# A minibinder against a DUF3291 protein

The starting design was an 86-residue minibinder whose three helices sat against a largely helical patch of its target, a DUF3291 domain-containing protein from Alphaproteobacteria. All structures and binding effects here were inferred by computation, not observed.

Target: MHSPWQLAQINIARLIALAGDPQVAGFFDELARINELADASPGFVWRLQDGNGDATAIQPTPDPLLIVNMSVWQDAESLFDFTYRTAHTEVMAQRRSWMETTRTAYQALWWIESGTLPTVEQGLSRLWMLDRFGPTAHAFTFKARFPAPNDIGPPIDMRPDPWCLGRA

Starting binder: ELEELTPEELRAIKKFFNSLGPGFDFKSFLSEFRDDLSEELDDDDDDDDDDDDLDALLRKILEYYLEFLRWRRRIFRRPYYYRRRR

The binder's Phe16, Tyr64, Phe68 and Trp71 gathered around target Trp128, while its Phe24 and Phe29 lay against target Met129 and His138. Salt bridges joined binder Glu67 and Arg72 to target Arg132 and Glu121, respectively. Every mutation below was made in the binder.

## Step 1

With phenylalanine 16 to leucine, tryptophan 71 to phenylalanine and arginine 77 to glycine, predicted binding was weaker than at the start. The smaller Leu16 no longer reached target Trp128. Phe71 still did, but lacked the indole NH to hydrogen-bond with target Asp131. Position 77 had no steady contact either way, and no single mutation could be blamed.

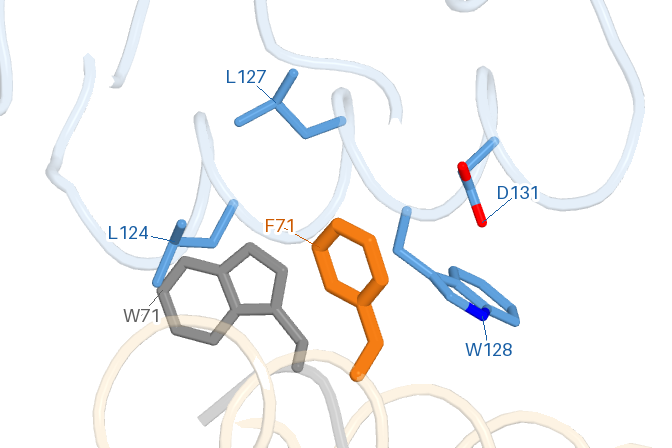
Tryptophan 71 to phenylalanine near target Leu127, Trp128 and Asp131, with the old side chain gray, the new orange and the target blue. These views use one predicted model apiece and draw its polar contacts as dashes; the description keeps to bonds found in a majority of the models.

## Step 2

Changing phenylalanine 29 to tyrosine and arginine 72 to tyrosine made predicted affinity fall sharply. Tyr29 gained a backbone hydrogen bond with target His138 but left target Phe133. Uncharged Tyr72 could not keep the salt bridge to target Glu121, a plausible part of the cost.

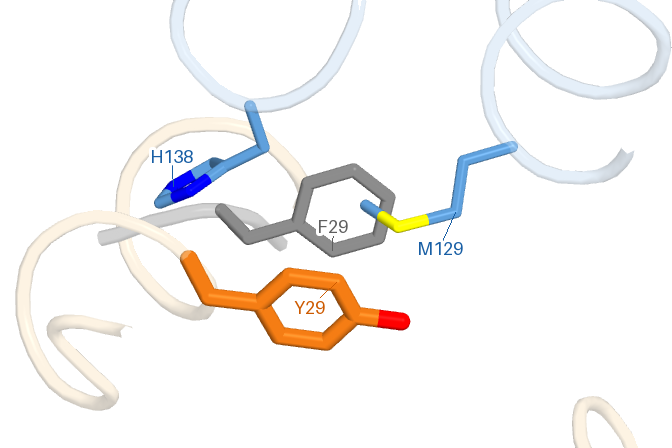
Phenylalanine 29 to tyrosine beside target Met129 and His138.

## Step 3

The variant with phenylalanine 24 to tyrosine, phenylalanine 29 to methionine and arginine 72 to phenylalanine was expected to be a far weaker binder. As the binder shifted, positions 24 and 29 both left target Met129 and His138, and the bridge to target Glu121 disappeared. Nonpolar burial and charge pairing probably suffered together.

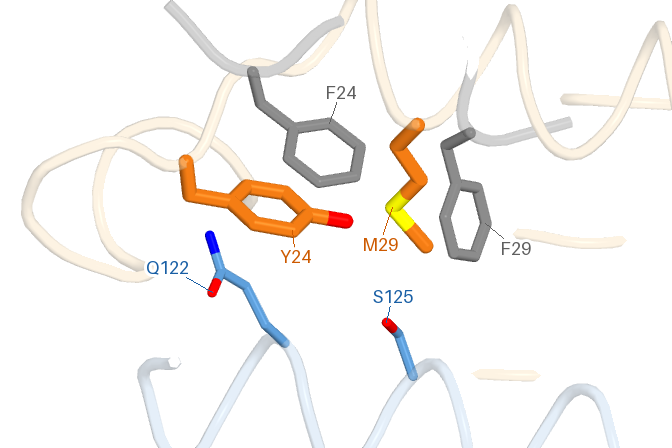
Phenylalanine 24 to tyrosine and phenylalanine 29 to methionine, with target Gln122 and Ser125.

## Step 4

Glutamate 67 to tryptophan and arginine 78 to phenylalanine gave much weaker predicted binding. Trp67 stayed against target Trp128 but forfeited the bridge to target Arg132. Phe78 removed a like-charge encounter with target Arg14, along with a bridge to target Glu100. The added rings apparently could not replace those charge pairs.

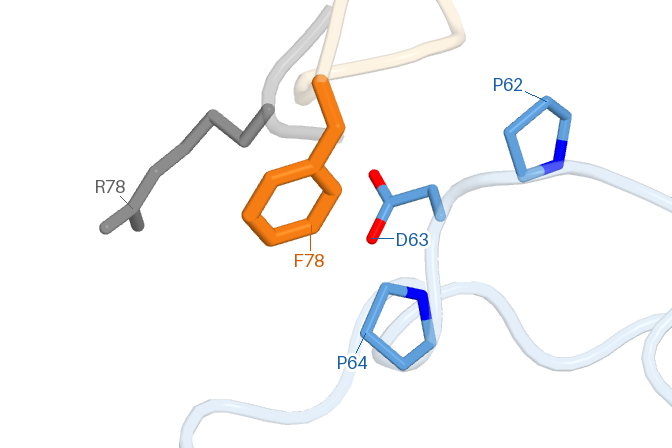
Arginine 78 to phenylalanine near target Pro62, Asp63 and Pro64.

## Step 5

Phenylalanine 68 to asparagine, paired with tryptophan 71 to phenylalanine, left predicted affinity about level. Asn68 gave up packing against target Glu121 and Leu124 but hydrogen-bonded to target Ser125. Phe71 touched target Asp131 without the former hydrogen bond. Gains and losses may have cancelled, and the pair was not kept.

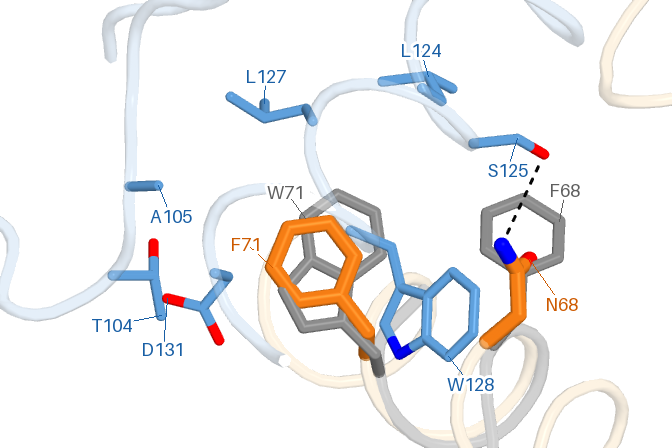
Phenylalanine 68 to asparagine and tryptophan 71 to phenylalanine, with target Ser125, Trp128 and Asp131.

## Step 6

After leucine 20 to phenylalanine and aspartate 25 to serine, predicted binding was essentially unchanged. Phe20 kept the backbone hydrogen bond to target Arg126 and spread over the surrounding helix, while Ser25 lost a glancing contact with target His138. The extra packing brought no evident net benefit.

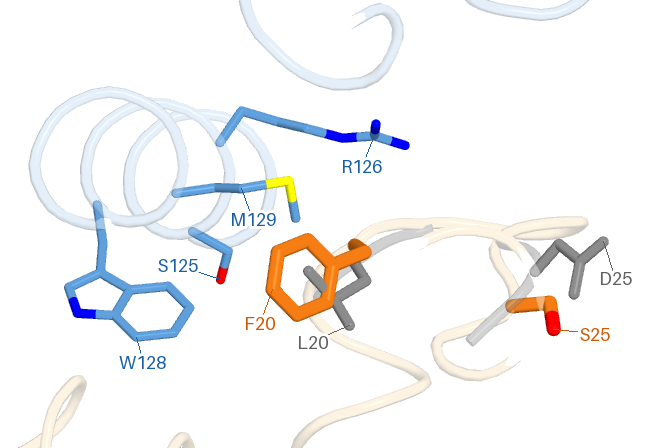
Leucine 20 to phenylalanine and aspartate 25 to serine, with target Ser125, Arg126, Trp128 and Met129.

## Step 7

A design carrying serine 28 to asparagine, glutamate 32 to alanine and phenylalanine 76 to glutamate was predicted to bind about as tightly as the start. Asn28 turned a faint contact with target His138 into a hydrogen bond, and Ala32 shed only marginal contacts. Glu76 traded target Pro62 and Leu66 for Thr61, suggesting that a ring was dispensable there.

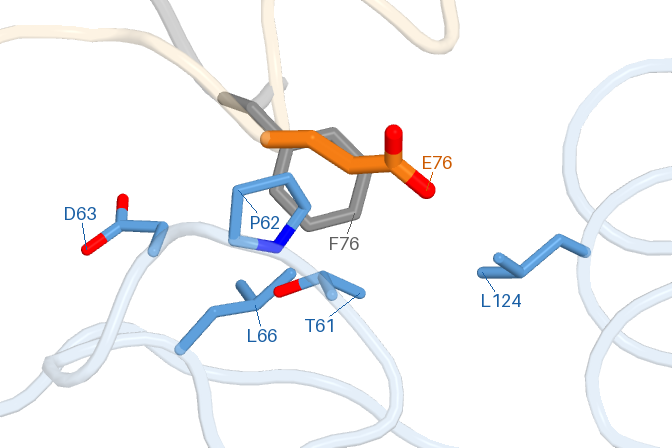
Phenylalanine 76 to glutamate near target Thr61, Pro62 and Leu66.

## Step 8

With phenylalanine 24 to threonine and tryptophan 71 to lysine, predicted affinity fell steeply. The variant could not be placed reliably, so its contacts were unknown. Replacing the rings that had covered target Met129 and Trp128 with polar side chains plausibly undermined both patches. The start remained the running best.

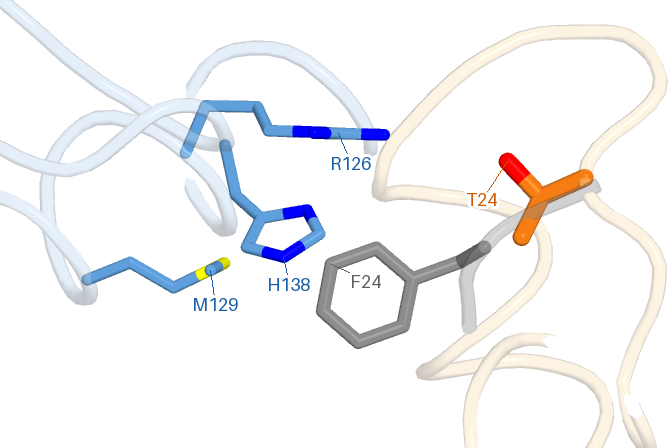
Phenylalanine 24 to threonine, overlaid on the earlier pose beside target Arg126, Met129 and His138.

## Step 9

With phenylalanine 33 to leucine, tryptophan 71 to phenylalanine and phenylalanine 76 to methionine, predicted affinity rose, making this variant the running best. Leu33 withdrew from target Phe133 and Thr136, Phe71 stayed against target Leu127 and Trp128, and flexible Met76 lay on target Thr61 and Pro62. In the shifted pose, binder Leu20 packed against target Ser125 and binder Glu32 hydrogen-bonded to target His138. This reseating may explain the gain, which could not be assigned to one mutation.

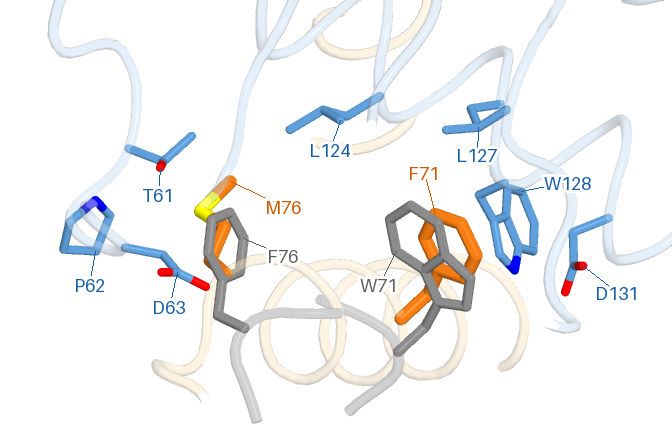
Phenylalanine 76 to methionine and tryptophan 71 to phenylalanine, with target Thr61, Pro62, Leu127 and Trp128.

## Step 10

Leucine 20 to methionine, serine 31 to aspartate and methionine 76 to phenylalanine produced predicted binding similar to the new running best, which stayed in place. Met20 retained target Arg126 and Met129, Asp31 remained off the interface, and Phe76 exchanged target Pro62 for Leu66 and Leu124. These nonpolar swaps seemed to be tolerated.

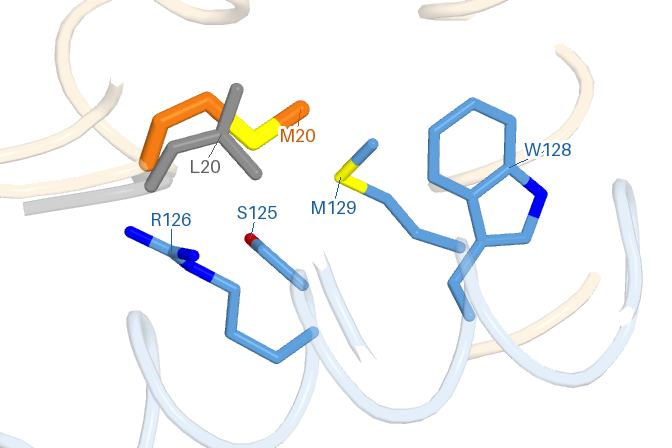
Leucine 20 to methionine beside target Arg126, Trp128 and Met129.

## Step 11

The combination of leucine 20 to serine and methionine 76 to tryptophan was predicted to bind more weakly. Ser20 preserved the backbone hydrogen bond to target Arg126 but lost packing against target Ser125 and Met129. Trp76 added contact with target Leu124, so the loss of nonpolar bulk at position 20 seemed the likelier cause.

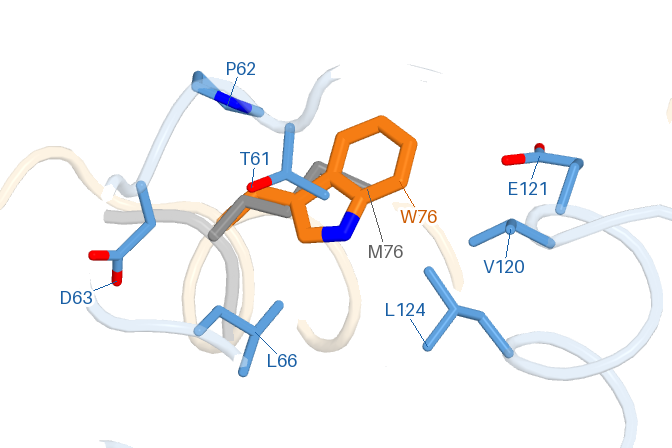
Methionine 76 to tryptophan near target Thr61, Pro62 and Leu124.

## Step 12

Glycine 21 to glutamine, phenylalanine 68 to tryptophan and proline 79 to tyrosine lowered predicted affinity. Gln21 only grazed the target, Trp68 kept the same partners, and Tyr79 swapped target Arg14 for Leu18 and Pro64. These contacts explained little, though added bulk may have caused the shift that separated binder Leu20 and Phe24 from target Arg126.

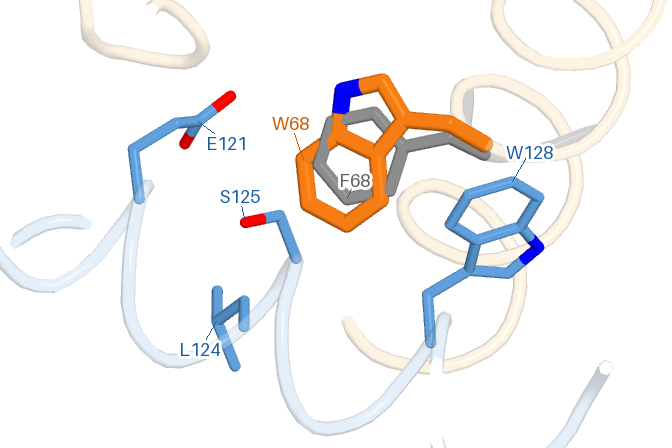
Phenylalanine 68 to tryptophan among target Glu121, Leu124, Ser125 and Trp128.

## Step 13

Given aspartate 25 to lysine, phenylalanine 29 to glutamine and proline 79 to aspartate, the design was expected to be a weaker binder. Position 25 still just brushed target His138. Gln29 abandoned target Met129 and His138, and Asp79 left target Arg14 and Leu65. Polar groups apparently substituted poorly for that packing.

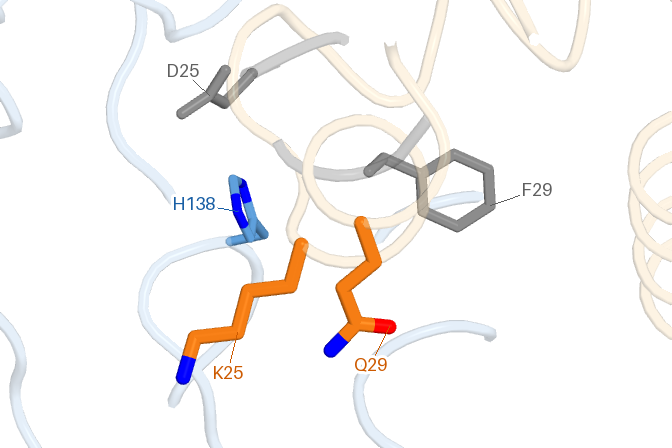
Phenylalanine 29 to glutamine and aspartate 25 to lysine, with target His138.

## Step 14

Following phenylalanine 24 to glutamine, phenylalanine 29 to valine and serine 31 to tyrosine, predicted binding was weaker. Neither Gln24 nor Val29 held on to target Met129 and His138, and Tyr31 found no steady partner. Since valine is hydrophobic but short, this patch may need reach as well as nonpolar character.

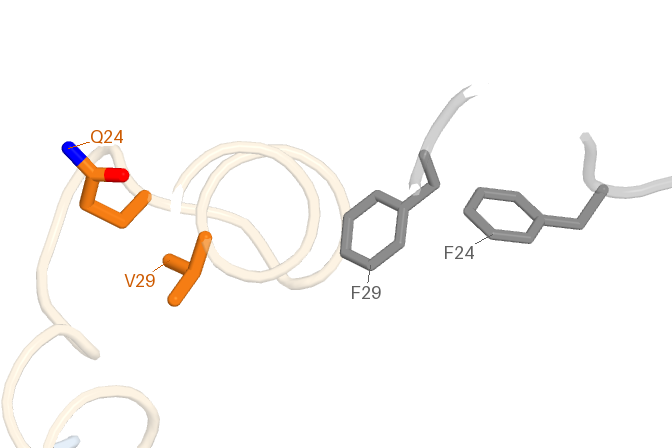
Phenylalanine 24 to glutamine and phenylalanine 29 to valine, with no target residue near enough to draw.

## Step 15

Leucine 20 to asparagine, methionine 76 to glutamine and arginine 77 to leucine brought a large fall in predicted affinity. Asn20 hydrogen-bonded to target Ser125 but lost target Met129 and Arg126. Gln76 merely skimmed the target loop where methionine had packed, and position 77 stayed marginal. Binder Phe16 also left target Trp128, so lost hydrophobic contact probably contributed.

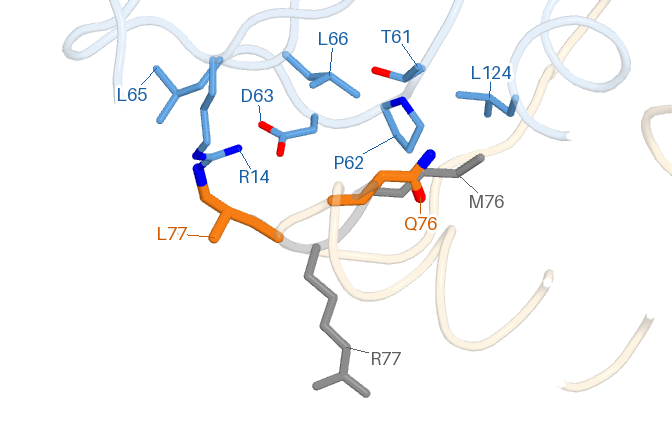
Methionine 76 to glutamine and arginine 77 to leucine, with target Arg14, Thr61, Pro62 and Asp63.

## Step 16

The variant with aspartate 36 to glutamate and phenylalanine 68 to asparagine was predicted to bind more tightly and became the running best. Position 36 had no steady contact before or after. Asn68 kept touching target Trp128 and hydrogen-bonded to target Ser125, which also gained hydrogen bonds from binder Ser19 and Arg72. A small amide may suit that hydroxyl better than a ring does. However, Asn68 was never tested alone and accompanied no gain in step 5, so context probably mattered.

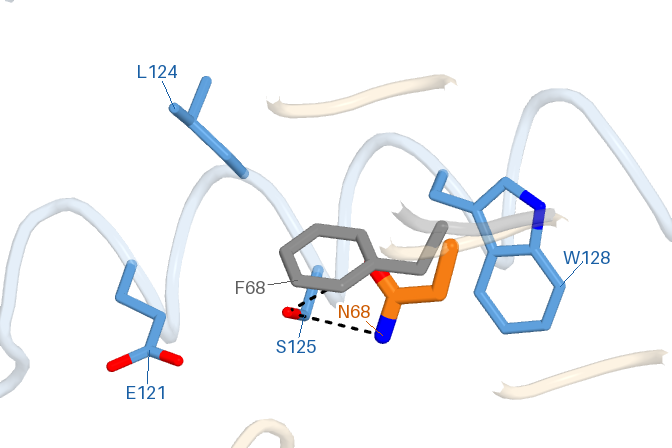
Phenylalanine 68 to asparagine among target Glu121, Leu124, Ser125 and Trp128.

## What the target wants

The best design overall came from step 16, adding Glu36 and Asn68 to the Leu33, Phe71 and Met76 carried from step 9. It was expected to be a stronger binder than the start, and its interface was modelled with confidence.

Final binder: ELEELTPEELRAIKKFFNSLGPGFDFKSFLSELRDELSEELDDDDDDDDDDDDLDALLRKILEYYLENLRFRRRIMRRPYYYRRRR

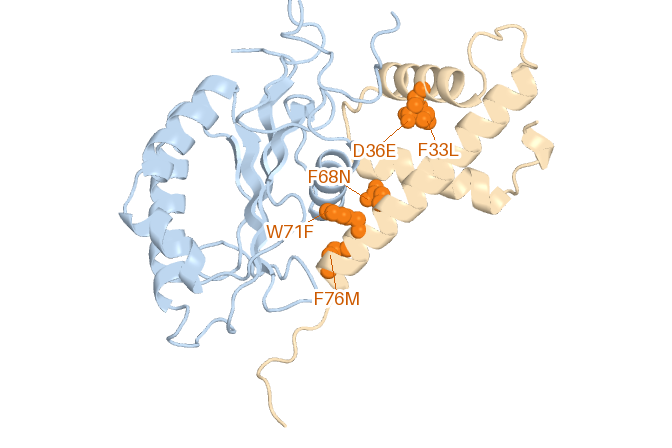
The final complex, with the target pale blue, the binder pale orange and side chains that differ from the start as orange spheres.

The predictions favored surrounding target Trp128 with aromatic rings at binder positions 16, 64 and 71, where phenylalanine sufficed at 71. Around target Met129 and His138, they favored binder Phe24 and Phe29, supported by a sizeable nonpolar residue at 20. They also favored matched polar groups: binder Glu67 with target Arg132, binder Arg72 with target Glu121 and, in the final setting, binder Asn68 with target Ser125. Binder position 76 appeared more permissive.

Because mutations came in groups, the cautions remain inferences. The predictions favored avoiding small or polar replacements at binder positions 20, 24 and 29, and avoiding aromatic bulk that costs a salt bridge.